# Fitting a minibinder to a GIY-YIG nuclease

A lone tyrosine sits among the lysines, arginines and methionines of a largely helical site on our target, a GIY-YIG nuclease family protein from Cytobacillus. Facing it is a minibinder of 77 residues.

Target sequence: MKPDRKKELKQQYKEMKTYYGVIRIKNESNGKKFIDAVPNVKNRWLTSKMTLNDGRHMNKELQEDWHKYGEDVFSYEVLWRKDKSEINDMKFELQKKRKEWILKEEAYDDKGYHHKPEE

Starting binder: GVRFARRALRILRRALRETSDRRERRRLRRAIRAVRRMIRANGGREDEDFRDRVIDYLGRGLLESDRLADVFAEILE

Computed backbone of the complex, before any changes:
């Protein structure tokens, strides 16, 4: 392991705060977007790649395109995050944020990996 | 199956066999027990949320020494 990567890992995991937030995985070859609201953004790209590489991602359309196009055509971004300590009902908040950001990003039907949520 | 958490256990167990330092061995044993407990509590399922929890736990427990940091980095590969 390169020394600067080891230093980065130590820095990443020394932080006491946990951020929840909204992430986007985008298929850059067809423009389709996957949106999720997650309780900890720190490792999500890594764990999403692990899960997709195992063939066990819960979003079957994303899983199919991951297999079809390969990892390298996908990009990842944390669209929004907030300190987890400021929230009382994480499950409700994540459900609300996921719906809001799926709509905002138009990540549904032919433009994304979701069905359009009811507003 | 041979998923992330089971692979992590194999790496941790190998590191325990190769490490003589008493504090490092204690941390590795604690990590192994915790990962096994987490696998059982999650019913053997390995979704993204489960993997996030395992990685966060291991990162917080294994980055106190350079050798254990190398073990953690191998788990992330």
């Amino acid at each position: 392991m390169k020394p600067d990567r080891k230093k980065e890992l130590k820095q990443q995991y020394k932080e006491m705060k946990t951020y929840y937030g909204v992430i986007r995985i985008k298929n850059e070859s067809n423009g389709k977007k996957f949106i999720d609201a997650v309780p900890n953004v720190k490792n999500r790209w890594l764990t999403s790649k692990m899960t997709l590489n195992d063939g066990r991602h819960m979003n079957k359309e994303l899983q199919e395109d991951w297999h079809k196009y390969g990892e390298d055509v996908f990009s990842y971004e944390v669209l929004w995050r907030k300190d987890k300590s400021e929230i009382n009902d994480m499950k409700f908040e994540l459900q609300k944020k996921r719906k809001e950001w799926i709509l905002k990003e138009e990540a549904y039907d032919d433009k994304g990996y979701h069905h359009k949520p009811e507003e | 199956g041979v998923r992330f958490a089971r692979r992590a256990l194999r790496i941790l167990r190998r590191a325990l066999r190769e490490t003589s330092d008493r504090r490092e061995r204690r941390r590795l044993r604690r990590a192994i027990r915790a990962v096994r407990r987490m696998i059982r509590a999650n019913g053997g399922r390995e979704d993204e949320d489960f993997r996030d929890r395992v990685i966060d736990y291991l990162g917080r427990g294994l980055l106190e020494s350079d050798r254990l940091a190398d073990v953690f980095a191998e788990i992330l590969e």

That tyrosine is the target's Y13, and the binder's I55, L63 and F72 start out against it. The structures here are modeled, so every effect on binding is a prediction rather than a measurement. Each mutant makes changes to the best binder so far, the incumbent, and is compared with it.

## The patch around the tyrosine

Problem: Do L63A and A69V together bring a gain in affinity?

Solution: No, predicted affinity is about the same, and the starting design stays. In helix 3, L63 rests against target L9, K10 and Y13, whereas alanine only grazes K10. Binder L62 moves onto L9 and Y13, and in helix 4, valine extends position 69's reach from target K6 to M1, L9 and K10. This new packing may offset the lost leucine.

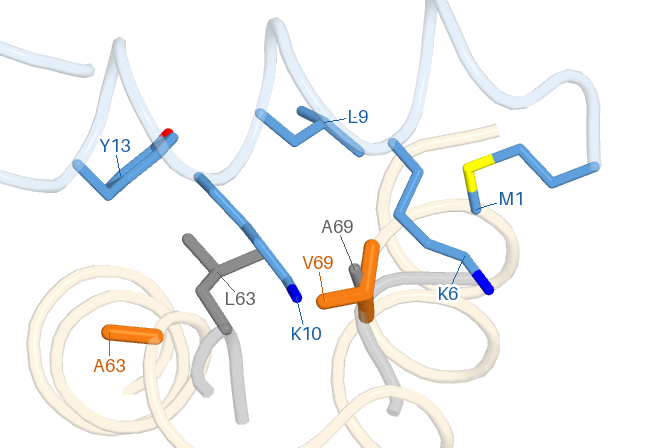
L63A and A69V appear with old side chains in gray, new ones in orange, and target M1, K6, L9, K10 and Y13 in blue. The close-ups each come from a single predicted structure, whose polar contacts are dashed; the text counts only contacts that most of the models share.

## The charged faces of the helices

Problem: Does the D56N, E64K mutant retain less affinity than the incumbent?

Solution: Yes, it is predicted to retain far less. D56 in helix 3 forms a salt bridge with target K42, while E64 has no stable partner. The mutant cannot be placed reliably on the target. Both changes make the binder more positive, which may suit this basic site poorly.

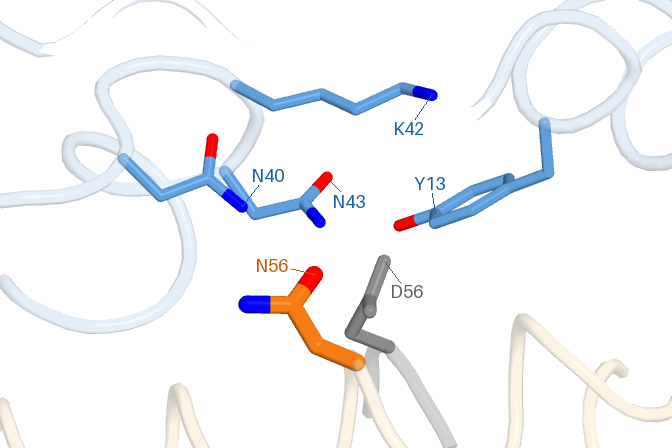
D56N is shown beside target N40, K42 and N43.

Problem: If we introduce E48L and R67V, should we expect the binder to improve?

Solution: No, expect a steep decline. E48 in helix 3 lies against target R44, S48 and T51 and hydrogen-bonds to S48 and H57; R67 in helix 4 makes no lasting contact. Leucine cannot form those bonds, but without a dependable model of the complex, the cause stays open.

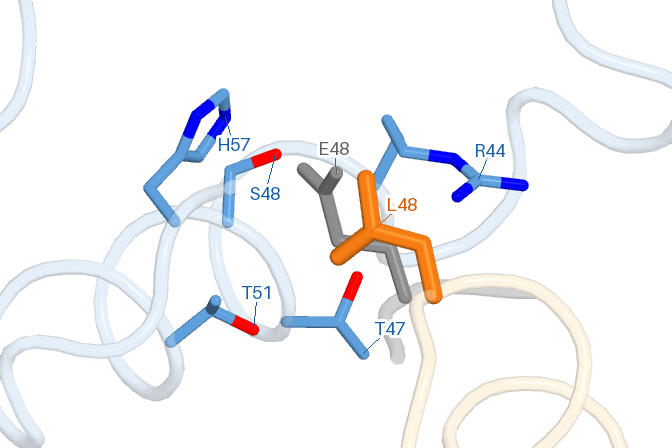
E48L is shown with target R44, S48, T51 and H57.

Problem: I need a binder at least as good as the incumbent. Does E48L with D56N clear that bar?

Solution: No, it is predicted to fall far short. The pair removes the carboxylates that engage target S48, H57 and K42, and no clear binding mode emerges. Each change has now appeared with two different partners, but neither has been tested alone.

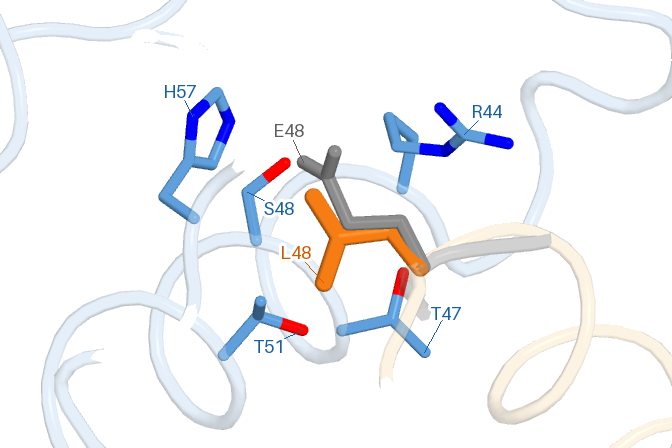
E48L is overlaid on the earlier design's pose, near target R44, S48 and H57.

Problem: Should the R3K, R60Y mutant bind worse than the incumbent?

Solution: Yes, far worse in the prediction. R3 in helix 1 sits near target R56, and lysine preserves that like-charge pairing. R60 in helix 3, though close to target K42, hydrogen-bonds to the backbone of target E15. A rigid tyrosine may be unable to copy that bond, but the mutant's placement is too uncertain to tell.

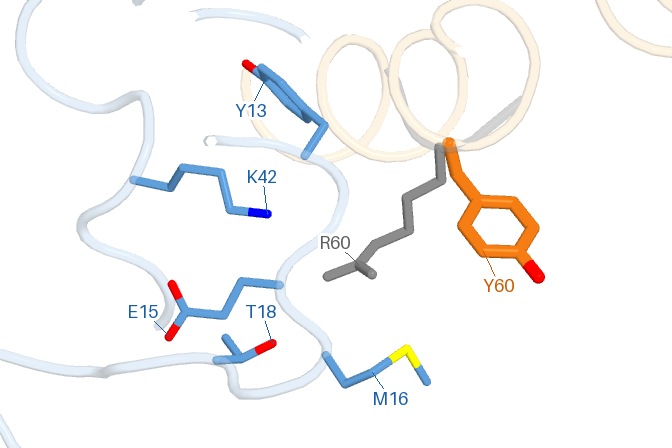
R60Y is overlaid on the earlier design's pose, near target E15, M16 and K42.

Problem: Suppose E48P and D56N are introduced. What happens to binding?

Solution: It is expected to weaken sharply. The acids facing target S48, H57 and K42 are gone again, and the binder finds no convincing position. Proline also lacks a backbone amide hydrogen and could disturb the start of helix 3.

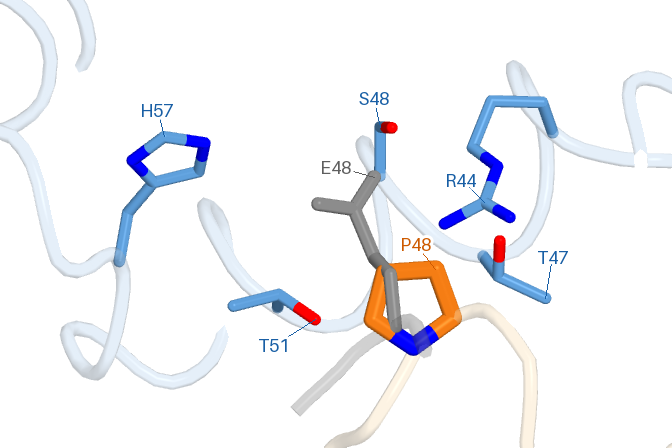
E48P is shown with target R44, T47, S48 and H57.

Problem: Is E48Y with D70L a gain-of-affinity combination?

Solution: No, it greatly reduces predicted affinity. A bulky ring replaces the glutamate bonded to target S48 and H57, and leucine cannot keep the salt bridge from D70 in helix 4 to target K6. Either could matter, and the modeled complex is too doubtful to separate them.

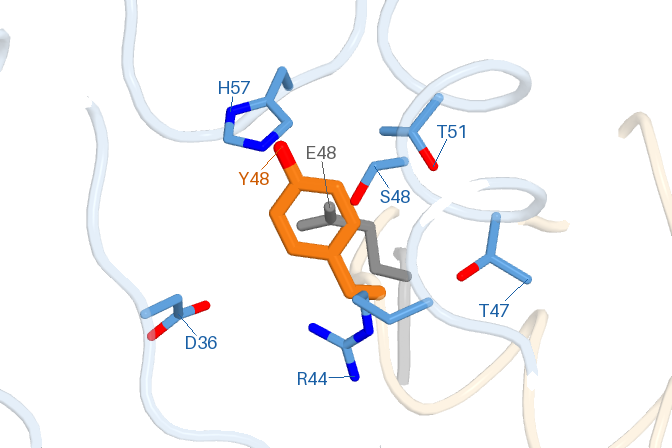
E48Y is overlaid on the earlier design's pose, near target D36, R44, S48 and H57.

Problem: Does the D52A, D56S mutant hold less affinity than the incumbent?

Solution: Yes, its computed affinity is much lower. D52 pairs with target R44 and hydrogen-bonds to T47, while D56, a turn along helix 3, pairs with target K42. Small neutral side chains supply neither salt bridge, which may be why no reliable arrangement appears.

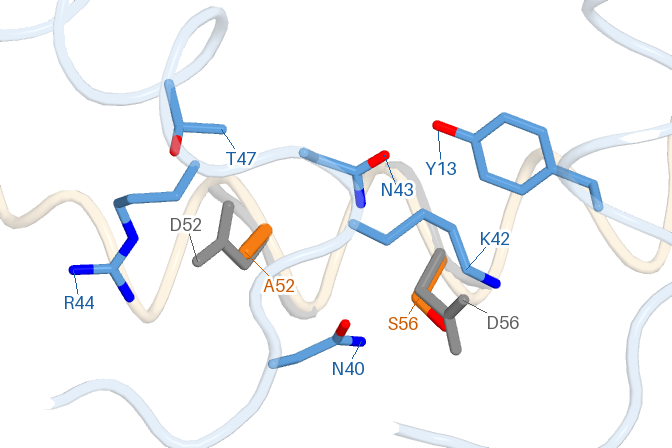
D52A and D56S are overlaid on the earlier design's pose, near target K42, R44 and T47.

Problem: Should we expect D47V and D66L to improve the binder?

Solution: No, expect a large decline. The binder's loop residue D47 only brushes target T51, but D66 in helix 4 forms a salt bridge with target K10. The mutant's docking is unresolved; plausibly, greasy side chains are poor substitutes for acids opposite so much positive charge.

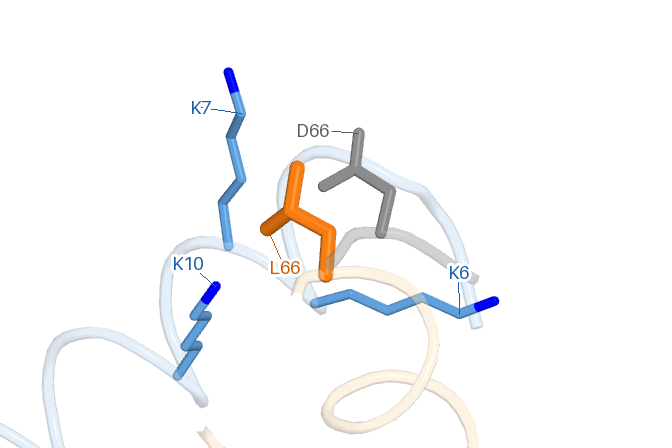
D66L is shown with target K6, K7 and K10.

## Helix 3 and the loop before it

Problem: Is the D52G, R60S mutant at least as good as the incumbent?

Solution: No, its predicted binding falls well short. Glycine gives up D52's links to target R44 and T47, and serine is probably too short to reach the target's E15 backbone as R60 does. Glycine may also loosen the helix, though there is no trustworthy complex to inspect.

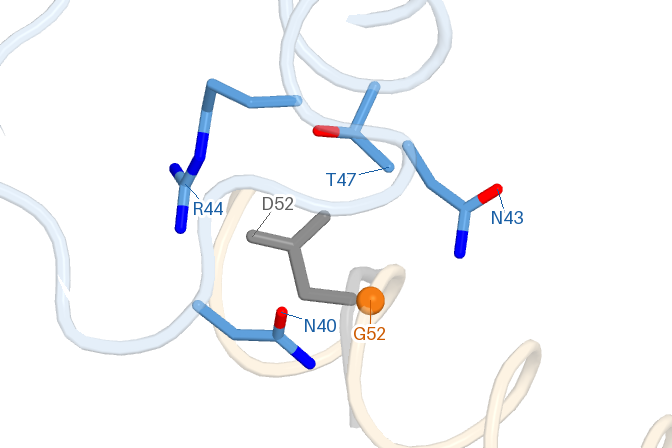
D52G is shown with target N40, N43, R44 and T47.

Problem: In deciding what to keep, should we expect R51M with L63A to bind worse than the incumbent?

Solution: No, it is predicted to bind better, and it becomes the incumbent. Methionine keeps R51's packing against target T47 and M50 but drops its hydrogen bonds and its salt bridge to target D54. A63 no longer holds the tyrosine patch.

Nearby, binder E46 gains a salt bridge with target R56, binder E48 bonds to target T47, and binder D52 shifts from target R44 and T47 to N40 and N43. A neutral, flexible side chain may suit the surface around target M50 better than another positive charge. The earlier tie involving L63A points toward R51M, without isolating it.

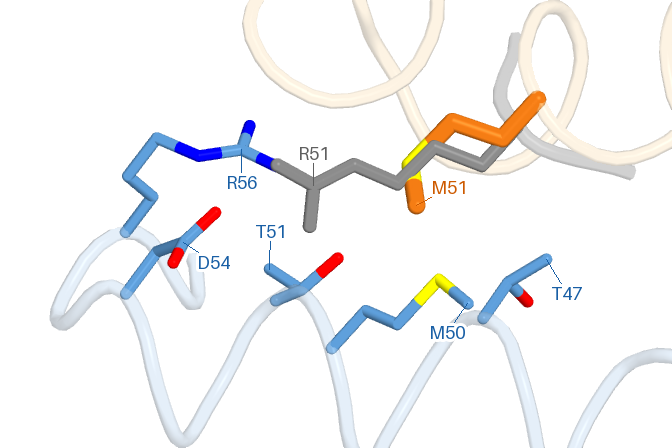
R51M is shown with target T47, M50, T51, D54 and R56.

Problem: Suppose E46W and D52N go into the binder. How does binding respond?

Solution: It is predicted to weaken. In the loop, tryptophan loses E46's salt bridge and backbone hydrogen bond to target R56 and finds no steady replacement. N52 still bonds to target N40 and N43, but binder D56 stops doing so. The lost charge pair is a plausible cause, although both changes remove an acid.

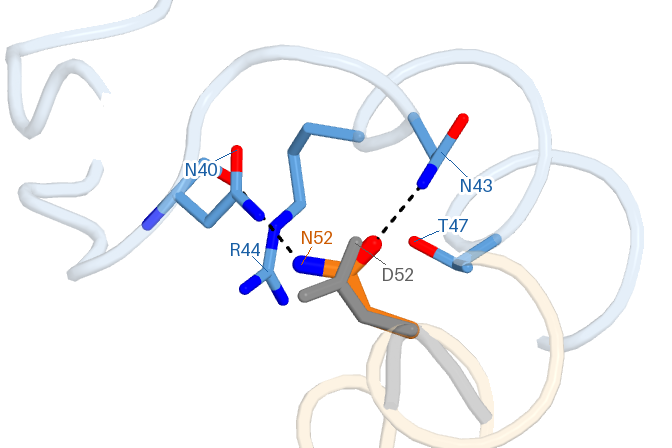
D52N is shown with target N40, N43, R44 and T47.

Problem: Do D52M and G59R raise affinity?

Solution: No, modeled affinity drops steeply. Methionine cannot reproduce D52's hydrogen bonds to target N40 and N43. Further along helix 3, G59 just skims target Y13, so arginine may crowd that spot. With the binder's position undetermined, both ideas remain inferences.

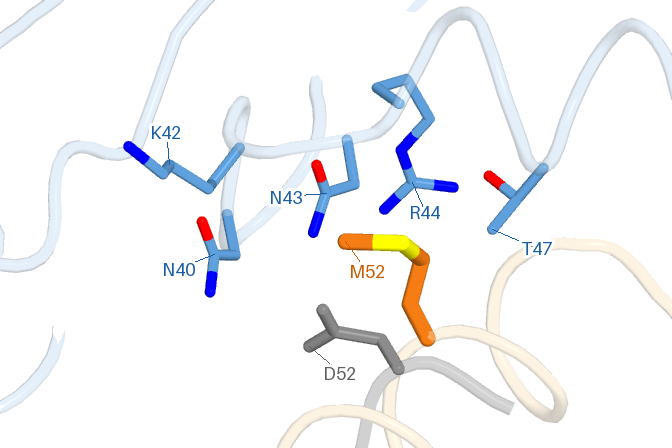
D52M is shown with target N40, K42, N43 and R44.

Problem: Does the E48Y, E77Y mutant retain less affinity than the incumbent?

Solution: Yes, it is predicted to retain less. Y48 leans on target R44 and T47 but loses glutamate's hydrogen bonds to T47 and S48 and its contact with T51. Binder D49 also lets go of target P39 and R44, suggesting that the ring fits awkwardly. At the binder's tail, Y77 gains packing against target L46, which does not rescue the pair.

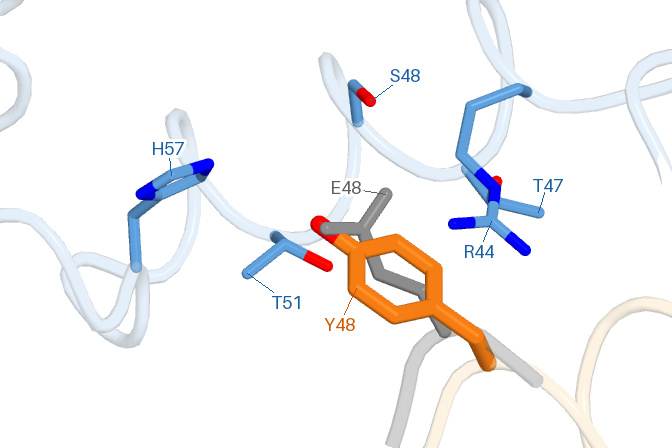
E48Y is shown with target R44, T47, S48 and T51.

Problem: If we introduce D52E and A69E, should the binder improve?

Solution: No, expect a decline. E52 keeps hydrogen bonds to target N40 and N43, but binder D56 loses its own, and binder I55 leaves target Y13. E69 gives up alanine's packing against target K6 without forming a salt bridge. An acid seems to need the right reach as well as the right charge.

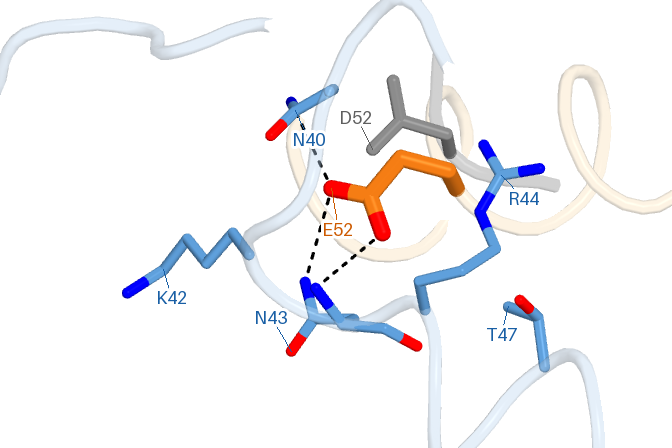
D52E is shown with target N40, K42, N43 and R44.

Problem: The bar is still the incumbent. Does S20D with E48L clear it?

Solution: Yes, it is predicted to surpass it, and both changes carry forward. Leucine sheds E48's hydrogen bonds to target T47 and S48 while staying against R44, T47 and T51. Binder D52 returns from target N40 and N43 to R44 and T47, and binder R60 bonds to the backbone of target M16. Loop position 20 has no stable contact before or after.

E48L features in two heavy predicted losses on the starting design, so context matters. Leucine may suit the threonine methyl groups once M51 is beside it, and S20D may help by preserving net charge. The pair cannot tell us which.

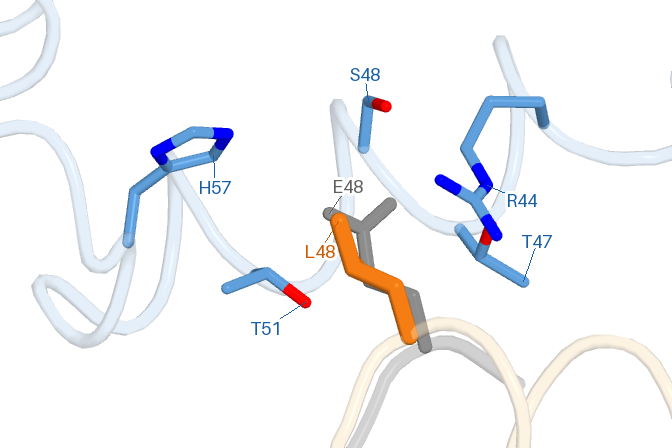
E48L is shown with target R44, T47, S48 and T51.

## The asparagine loop and the lysine-rich helix

Problem: Should T19S with D56N bind worse than the incumbent?

Solution: Yes, predicted binding is worse. Loop position 19 has no steady contact either way. D56 only lightly touches target N40, K42 and N43, and asparagine adds a hydrogen bond to N43. Binder R3 also gains a salt bridge to target D54, but binder R60 loses its bonds to target M16 and T18, and binder L62 leaves target L9. Those losses, or the missing negative charge, may outweigh the gains.

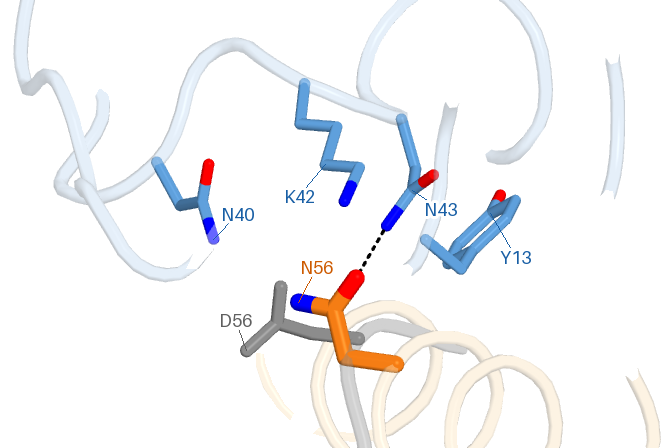
D56N is shown with target Y13, N40, K42 and N43.

Problem: Suppose we make R27T and A69V. What happens to binding?

Solution: Little change is predicted, and the incumbent stays. Position 27 in helix 2 has no stable target partner in either form. Valine again spreads from target K6 onto M1, L9 and K10, and the contacts do not explain why that extra packing brings no benefit.

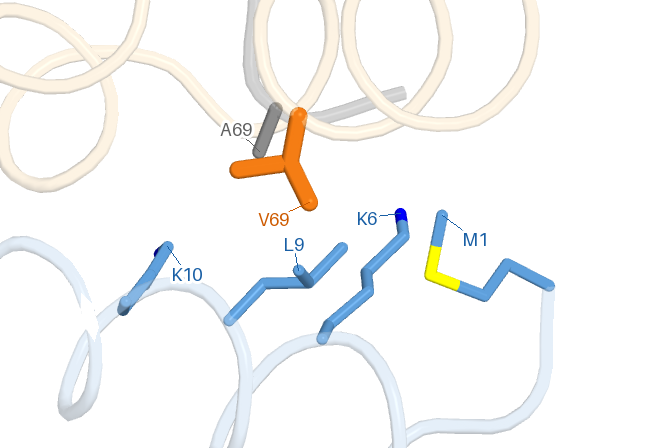
A69V is shown with target M1, K6, L9 and K10.

## The whole interface

The best design carries S20D, E48L, R51M and L63A. It is predicted to bind far better than the start, with a confidently modeled interface.

Final binder: GVRFARRALRILRRALRETDDRRERRRLRRAIRAVRRMIRANGGREDLDFMDRVIDYLGRGLAESDRLADVFAEILE

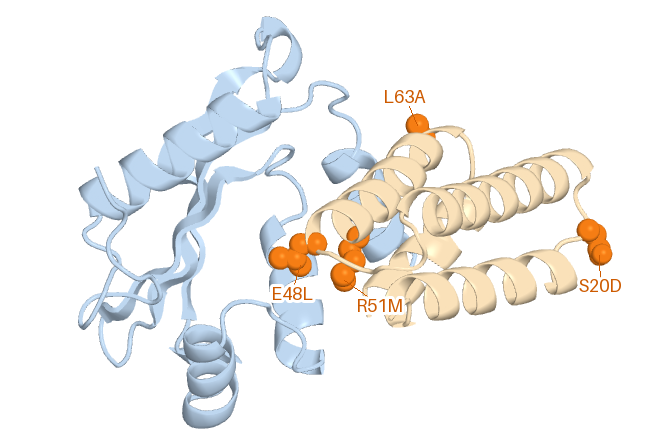
The final complex shows the target in pale blue and the binder in pale orange, with the side chains from S20D, E48L, R51M and L63A as orange spheres.

The predictions favor a nonpolar center with flexible, medium-sized side chains at binder positions 48 and 51. L48 and M51 together cover target R44, T47, M50 and T51, although leucine succeeds only alongside the other retained changes. Binder I55, L62 and F72 surround target Y13, while binder F4 and L76 meet target M50 and L46 respectively. Position 63 can be small, and 69 accepts alanine or valine.

Around that center, the predictions favor acids facing the target's bases: binder E46 with target R56, D49 and D52 with R44, D66 with K10, and D70 with K6. They also favor keeping aspartate at binder positions 52 and 56, and arginine at 60 to reach target M16 and T18. Every mutant that replaces one of these three fares worse.

Because changes always come in pairs, the warnings are tentative. The predictions argue against stripping away those acids, putting tyrosine or proline at 48, or placing a bulky arginine at 59.